The binder covers a surface made mostly of loops, with neighboring stretches of helix and strand, on a SWIM zinc finger family protein from Bacteroidota. The target sequence shown may be a single domain of that protein. The binder is an antibody Fv of 235 residues. All structures and binding effects described here come from computation, and none has been measured in the laboratory.

Target sequence: MSEEQTTQLAPDSSSLKAGKDLANDRKWLNYQSNARVLWGEVQGSGKDPYRTQIDLQNIAFKCSCPSRKFPCKHGLGLLFLVAKKNGEIPQVEAEPTWVSEWMNKRTEKIETKAKKEEA

Starting design: VH: EVQLVESGGGLVKPGGSLRLSCAASGFSISRSTMHWVRQAPGKGLEWVSSISASLGFTYYADSVKGRFTISRDNSGNSLFLQMNSLRVEDTAVYYCAREYVYYSSSGARINDFNWGQGTLVTVSS VL: QSVLTQTPSASGTPGQRVTISCSGSRSNIGRMGVYWFQQFPGAAPQLLIYRNNRRPSGVPARFSGSKSDTSASLAISGLRSEDEAHYYCAARESTKSQWVFGGGTKVTVL

Backbone model:
């Protein structure tokens, strides 16, 4: 189901293992979702936490970490955490600005592509 | 234009089963959060079940857990509700609903919530 | 069974302002966006207000929503005979992945 789907998204076995290790409440400063996006802040090796977000309406990942892997371990970790909880995570309506900015750009791009394919 | 058309309602005895369908058009069902909401005759709205966009996490009201199963067919663009062990209190009009968020041309975040016209389920001996 | 408590009815004459209240708790209205649905007799509900005070395209400006603490309100200014309907408030529960509805308010135009 969703845990199997998350496993298939991993670019390699080391990312998969690292993602599973991050699927722990204590690793995350916060995480929430609404109908369109799942996001969280996770402590990395630097001073500032990494901001990780996942478009739930058209699966895509963004993370502020320096990794060039897509998805990175933080995105995978957040999905594994949600799968462990059977989707029962904190719900909020309000989005941080950094979430809305990414999501709005993505939504516009997807809608433009959909209209082009219908033409 | 978004359209949702429910079907599969009817008369069934307590303990029986029904499968409701919701045919979607004008959007991809896999990219939306989909809901079943019911309304008993002369009563208010009651949320029944949801399936999340993409990953398909399923959620159920306590009153239907273990008896009802929400599912979808992305290639057929349809939503389903399998209803087992039906009870008299399950009698209602069942609505299919779509929840989707997009960015308007004016830059505003819009939450869409679209409803079908409903299908009647009557559970009676 | 209604987690959100609504005034059961409201009435007014054409042109008047009618206000509908919706009371919830910290775990729903307190933390989540409030939605309002309009339902005409024999018809499906339709979205009237989303995220507390936003109107979908096509909803007249005379409909307005607000929220304070764990309560929400829907106001209909310039009441018209076509506004006669049931109005439902709704919100997600922040502690469970579910939606909760008010019991509905019947608005009568005299």
């Amino acid at each position: 189901m969703s845990e199997e789907q998350t496993t298939q998204l991993a670019p390699d076995s080391s990312s998969l293992k690292a993602g599973k290790d991050l699927a722990n409440d204590r690793k995350w400063l916060n995480y929430q979702s609404n109908a369109r996006v799942l996001w969280g802040e996770v402590q990395g090796s630097g001073k500032d936490p990494y901001r990780t977000q996942i478009d739930l309406q058209n699966i895509a990942f963004k993370c502020s970490c320096p990794s060039r892997k897509f998805p990175c371990k933080h995105g995978l970790g957040l999905l594994f955490l949600v799968a462990k909880k059977n989707g029962e995570i904190p719900q909020v309506e309000a989005e941080p600005t950094w979430v809305s900015e990414w999501m709005n750009k993505r939504t516009e791009k997807i809608e433009t592509k959909a209209k082009k394919e219908e033409a | 234009e978004v359209q949702l058309v429910e079907s599969g309602g009817g008369l069934v005895k307590p303990g029986g089963s029904l499968r409701l369908s919701c045919a979607a058009s004008g959007f991809s069902i896999s990219r939306s959060t989909m809901h079943w909401v019911r309304q008993a005759p002369g009563k208010g709205l009651e949320w029944v079940s949801s399936i999340s966009a993409s990953l398909g996490f399923t959620y159920y009201a306590d009153s239907v857990k273990g008896r009802f199963t929400i599912s979808r067919d992305n290639s057929g663009n349809s939503l389903f509700l399998q209803m087992n062990s039906l009870r008299v209190e399950d009698t209602a009009v069942y609505y299919c609903a779509r929840e989707y968020v997009y960015y308007s041309s004016s830059g505003a975040r819009i939450n869409d919530f679209n409803w079908g016209q409903g299908t009647l389920v009557t559970v009676s001996s | 069974q209604s987690v959100l408590t609504q005034t059961p009815s409201a009435s007014g004459t054409p042109g008047q302002r009618v206000t509908i209240s919706c009371s919830g708790s910290r775990s729903n209205i307190g933390r989540m966006g409030v939605y309002w649905f309009q339902q005409f007799p024999g018809a499906a509900p339709q979205l009237l207000i989303y995220r507390n005070n936003r109107r979908p395209s096509g909803v007249p400006a005379r409909f307005s929503g607000s929220k304070s603490d764990t309560s929400a309100s829907l106001a209909i200014s310039g009441l018209r005979s076509e506004d006669e309907a049931h109005y439902y408030c709704a919100a997600r529960e922040s502690t469970k992945s579910q939606w909760v509805f008010g019991g509905g308010t019947k608005v009568t135009v005299l």

Numbering is sequential along each chain and follows no standard antibody scheme. Binder residues are labeled VH or VL, and unlabeled residues belong to the target. In the starting model, CDR-H1 and CDR-H2 meet the L56 to I59 loop, and CDR-H2 also reaches V82 to E88. CDR-H3 extends across R36, Q57, E93, E95 and N104, while VL lies along E88 to E93. Each step mutates the running best and is compared with it.

Step 1 is VL S97N in CDR-L3, where the serine hydrogen bonds to E88 through its backbone. Predicted binding is improved, and the mutation is carried forward. The asparagine packs against Q91 and hydrogen bonds to it, in place of the E88 bond. Nearby, E93 gains salt bridges with VH R109 and VL R51 and a backbone hydrogen bond with VL R31, while VH E99 loses contact with A35. The longer amide side chain probably reaches a polar partner that serine cannot, helping to seat this target loop against both chains.

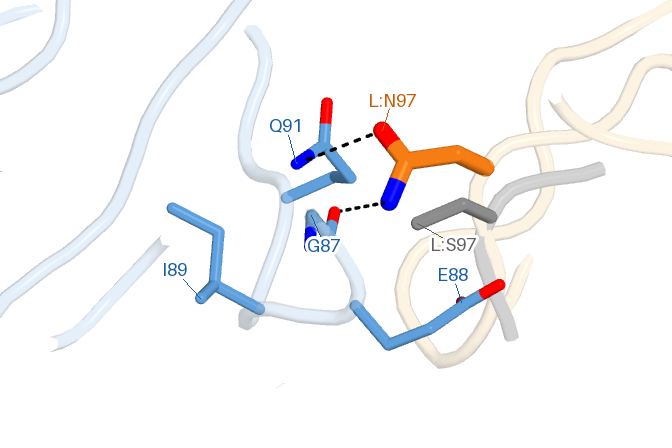
VL S97N beside target G87, E88, I89 and Q91, with the old side chain in gray, the new one in orange and target residues in blue. These views use one predicted model apiece and draw its polar contacts as dashes; a bond that most other predictions lack is treated as absent in the text.

Step 2 is VH Y103L in CDR-H3, replacing a tyrosine that packs on the helical residues N104 and T107. The variant is predicted to bind more weakly and is set aside. The binder adopts a different pose, with the leucine against P90 and V92 and its backbone hydrogen bonded to that of Q91. In this background the tyrosine may help hold the loop against the helix, although the shift in pose makes a local explanation uncertain.

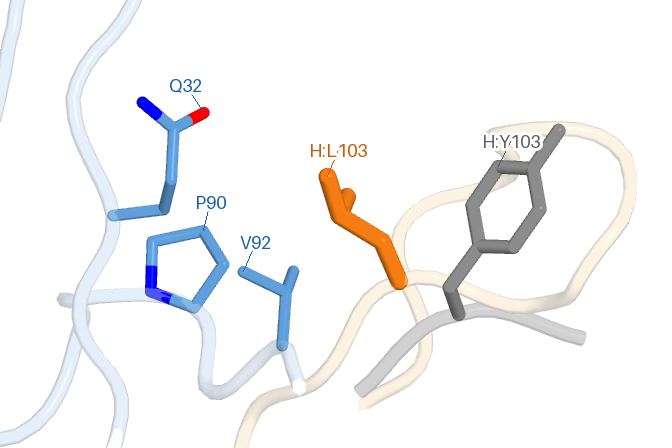
VH Y103L with target Q32, P90 and V92, the earlier binder superposed on the new pose.

Step 3 combines VH R31G/S104K with VL M32L/N97F. VH R31 packs on Q57 and N58 and hydrogen bonds to the latter, while VH S104 has no consistent contact. VL M32 lies along Q91, V92 and E93, and VL N97 engages Q91. The combination is strongly disfavored by the calculation and is dropped. No reliable pose emerges from which to read new contacts. Neither glycine nor phenylalanine can make side-chain hydrogen bonds, which could explain the loss, but the mutations cannot be judged separately.

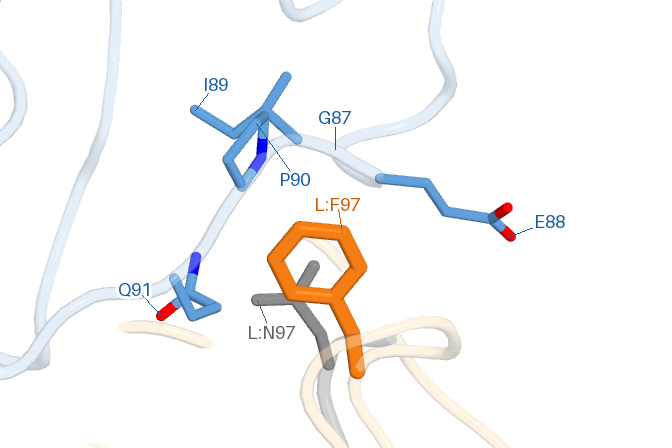
VL N97F with target G87 to Q91.

Step 4, VL M32L/N97R, changes the methionine lying along Q91 to E93 and the asparagine bonded to Q91. Predicted affinity falls sharply, so the running best stands. The model cannot place this variant with confidence. Branched leucine may follow the target loop less well than flexible methionine, or arginine may be too long for the space beside Q91. Because VL M32L also appears in step 3, neither result isolates position 97.

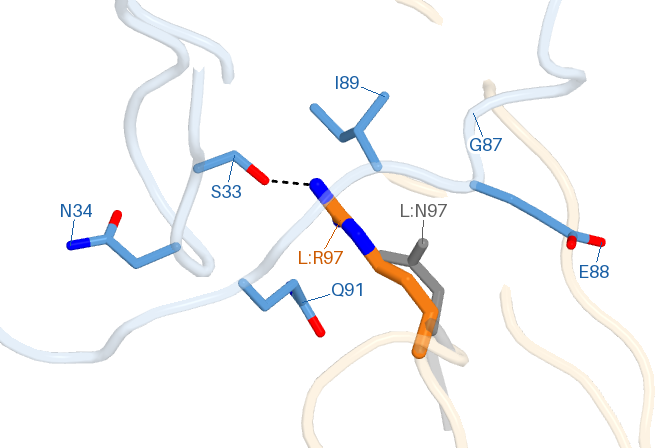
VL N97R with target S33, N34, G87, E88, I89 and Q91.

Step 5 joins VH Y103L/S105K/A108P to VL R54Q. Of the original residues, only VH Y103 touches the target consistently, at N104 and T107. The set is predicted to be beneficial, and all four mutations enter the running best. VH L103 now packs on E108, the other new residues make no lasting contact, and VL M32 loses its contact with E93. These changes do not explain the gain. Proline might restrict CDR-H3 to a suitable shape, but no mutation can be credited individually. The contrast with step 2 suggests that the effect of leucine depends on its companions.

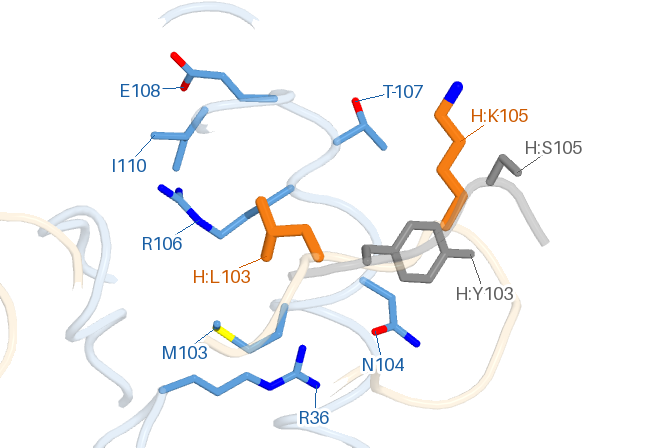
VH Y103L/S105K near target R36, N104, T107 and E108.

Step 6 is VH R31L/Y100R/Y102H/K105L. VH R31 contacts Q57 and N58, VH Y100 packs on Q57, VH Y102 only grazes E111, and VH K105 has no regular partner. Predicted binding is greatly reduced, and none of the mutations is kept. No dependable complex is obtained. A plausible cause is the simultaneous replacement of two side chains around Q57, with leucine unable to preserve the hydrogen bond to N58.

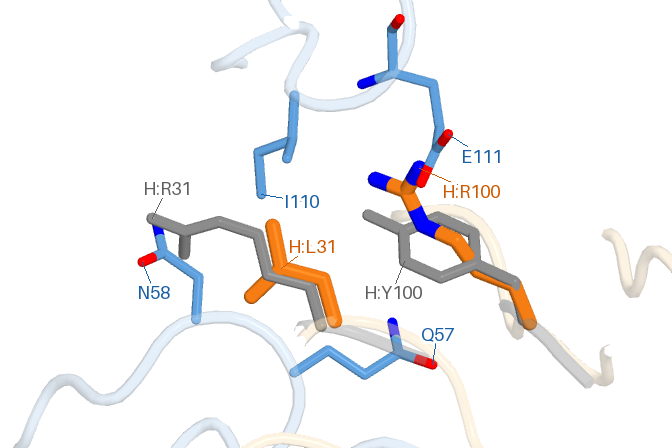
VH R31L/Y100R with target Q57, N58, I110 and E111, the variant superposed on the earlier pose.

Step 7 is VH F57Y/R109K. VH F57 in CDR-H2 rests on V82, A83, N86 and G87. VH R109 forms salt bridges with E93 and E95, hydrogen bonds to the E93 backbone, and packs against R36 despite their like charges. The pair is predicted to be strongly deleterious and is discarded. Conservative as both mutations look, they leave the pose unresolved. Lysine keeps the charge but lacks the broad guanidinium group that can engage several acceptors at once, and tyrosine adds a hydroxyl at a partly hydrophobic patch. Either could be responsible.

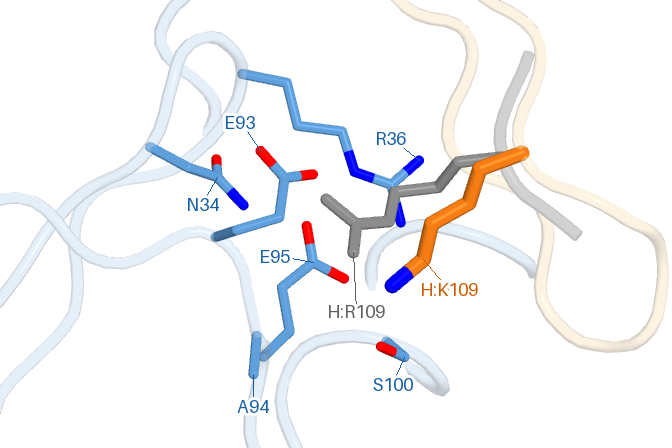
VH R109K near target R36, E93, A94 and E95, the variant superposed on the earlier pose.

Step 8 combines VH R31G/V101I/S104K with VL N97F. VH R31 contacts Q57 and N58, VH V101 packs on R36 and bonds to Q57 through its backbone, and VH S104 has no consistent partner. In the current model, VL N97 hydrogen bonds to G87, E88 and Q91. The variant is predicted to bind much more weakly and is not retained. VH I101 keeps the valine's contacts and adds A35, and VH L55 reaches L79. However, VH G31, VH K104 and VL F97 only brush Q57, E111 and Q91, respectively, and VH Y59 no longer packs on E88. The lost hydrogen bonds at VH 31 and VL 97 probably outweigh the added packing.

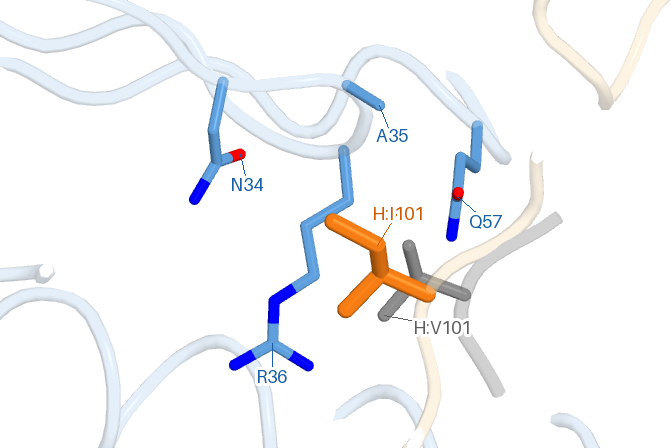
VH V101I with target N34, A35, R36 and Q57.

Step 9, VH Y100W/R109F, replaces the tyrosine on Q57 and the arginine that bridges E93 and E95. The calculation strongly disfavors the pair, leaving the running best as it is. The binder has no well-defined placement. Phenylalanine would relieve the like-charge contact with R36 but cannot pair with either glutamate, and tryptophan may fit poorly beside Q57. Their contributions are not separated.

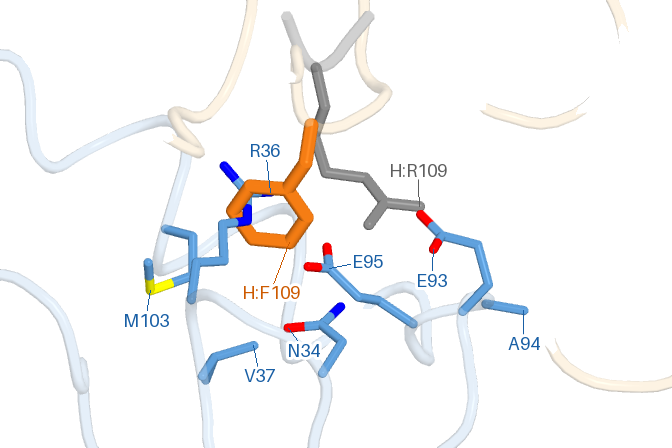
VH R109F near target R36, E93, A94 and E95, the variant superposed on the earlier pose.

Step 10 is VH Y100V alone, again at the tyrosine that packs on Q57. Predicted affinity falls steeply, and the tyrosine stays. This single mutation is enough to leave the pose uncertain. A short, branched side chain probably cannot replace the ring's packing against the glutamine or its support of CDR-H3. Together with the arginine and tryptophan variants, both confounded by other mutations, this suggests that tyrosine's particular shape matters more than bulk alone.

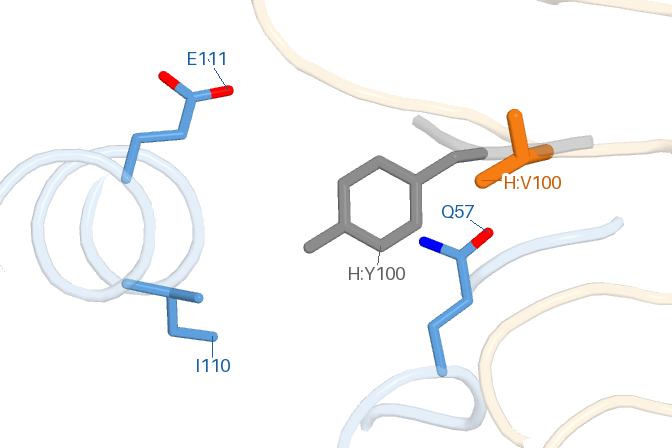
VH Y100V with target Q57, I110 and E111.

Step 11 pairs VH S52L in CDR-H2 with VL Q98R in CDR-L3. Neither original residue makes a sustained contact with the target. The variant is predicted to bind more tightly and becomes the running best. The new side chains also stay off the target, but VH L55 gains packing on L56 and L79, and VL N97 gains a hydrogen bond to the I89 backbone. The effect appears indirect, perhaps through better positioning of the loops that carry these neighbors. Which mutation is responsible is unknown.

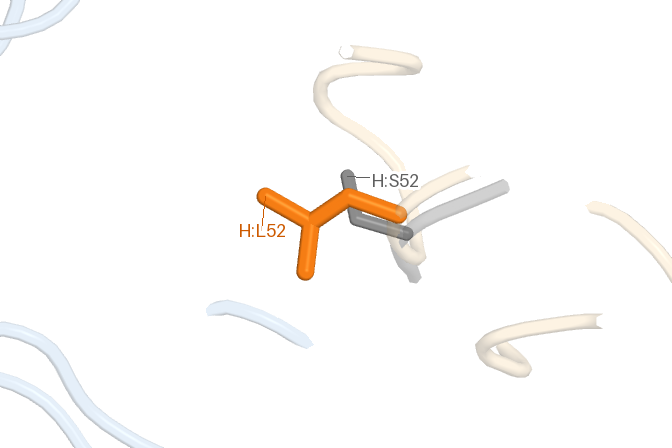
VH S52L, with no target residue close enough to be drawn.

Step 12 is VH A53K, at a CDR-H2 alanine that packs on Q57. The mutation is predicted to be highly deleterious and is left out. No convincing pose is found. Q57 is already surrounded by VH R31, VH Y100 and VH V101, so there is probably little room for lysine, whose charge may also be unwelcome near R36.

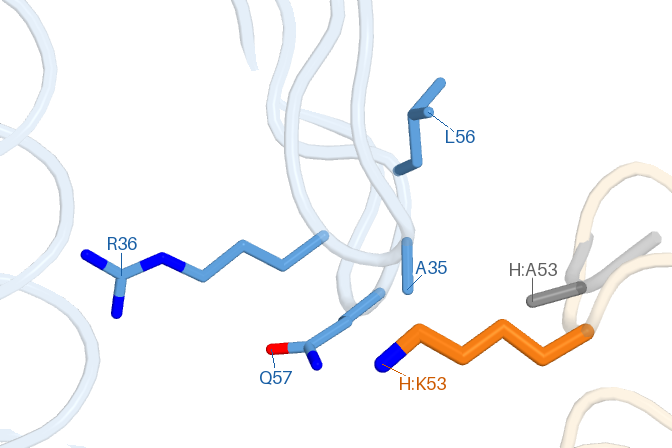
VH A53K with target A35, R36, L56 and Q57.

Step 13 combines VH V101G/G107P with VL R31Y/R92K. VH V101 contacts R36 and Q57, and VH G107 lightly touches N104. VL R31 makes a backbone hydrogen bond with E93, and VL R92 hydrogen bonds to Q91. Predicted binding is severely reduced, and the set is rejected. The modelled pose is too uncertain to assign contacts. Removing valine and introducing proline could reshape CDR-H3, while the VL mutations could disturb the hold on Q91 to E93, so no single cause can be identified.

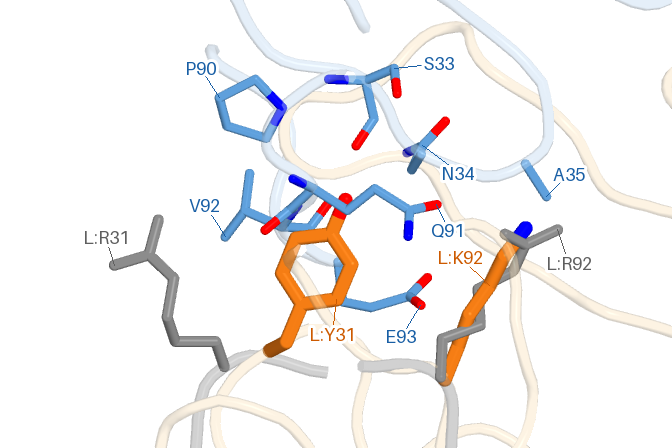
VL R31Y/R92K near target P90 to E93, the variant superposed on the earlier pose.

Step 14 is VH Y102A, removing a ring that now packs on K113. Predicted binding is essentially unchanged, and the running best keeps its tyrosine. The alanine makes only a glancing contact with E111, and the hydrogen bonds from VL R31 to E93 and from VL N97 to I89 disappear. The K113 contact therefore seems peripheral, and those two bonds appear dispensable in this setting.

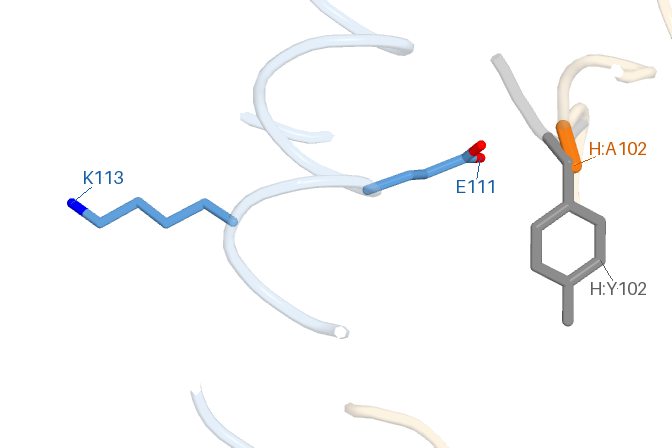
VH Y102A with target E111 and K113.

Step 15 is VH L103W, at a leucine that now packs on T107. Predicted affinity falls, so the leucine is retained. Tryptophan spreads over N104, T107, E108 and E111, while the backbone bond between VL R31 and E93 is lost. That bond also disappears in the neutral step 14, so it is unlikely to explain the result alone. The large ring may cover polar and acidic groups without satisfying them, making its broader contact unproductive.

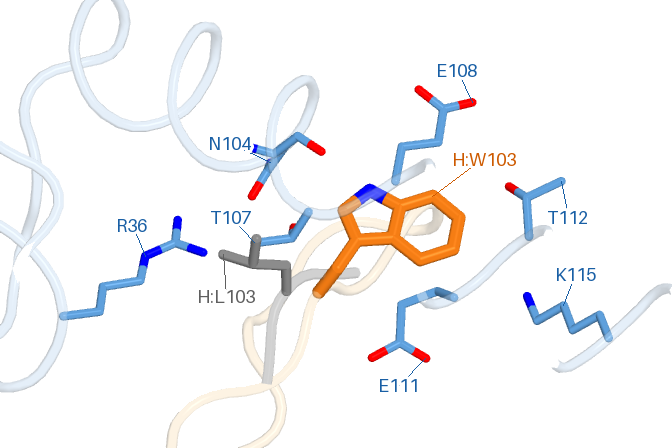
VH L103W near target N104, T107, E108 and E111.

The best design overall is that of step 11, which carries VH S52L/Y103L/S105K/A108P and VL R54Q/S97N/Q98R. Its interface is modelled with confidence, and its predicted binding is greatly improved over the start.

Final design: VH: EVQLVESGGGLVKPGGSLRLSCAASGFSISRSTMHWVRQAPGKGLEWVSSILASLGFTYYADSVKGRFTISRDNSGNSLFLQMNSLRVEDTAVYYCAREYVYLSKSGPRINDFNWGQGTLVTVSS VL: QSVLTQTPSASGTPGQRVTISCSGSRSNIGRMGVYWFQQFPGAAPQLLIYRNNQRPSGVPARFSGSKSDTSASLAISGLRSEDEAHYYCAARESTKNRWVFGGGTKVTVL

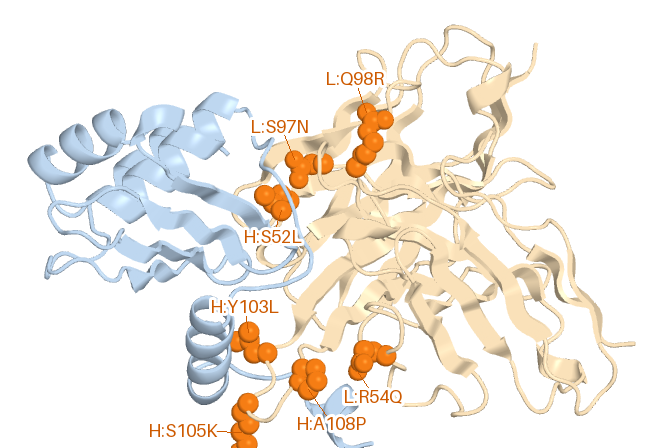
The whole final complex, with the target in pale blue, the binder in pale orange and side chains that differ from the start as orange spheres.

The predictions favor a binder that holds both the Q57 loop and the stretch from G87 to E95. Around Q57, they favor a small residue at VH 53 and tyrosine at VH 100, each supported by a single mutation. Arginine at VH 31, bonded to N58, and valine at VH 101, against R36, belong to the same cluster, though both are changed only in combinations. Along the second stretch, a neutral amide at VL 97 is preferred to serine. Arginine at VH 109, pairing with E93 and E95, and methionine at VL 32, packing on Q91 and V92, also appear worth keeping, again on evidence from combinations. Between these regions, the best model places hydrophobic VH L55 and VH F57 against L79, V82 and A83.

The calculation tolerates alanine at VH 102, favors leucine at VH 103 only with accompanying mutations, and can reward changes just outside the contact surface. It argues against crowding Q57, giving up hydrogen bonds at N58 and Q91, removing the arginine between the two glutamates, or placing tryptophan at VH 103 simply to enlarge the interface.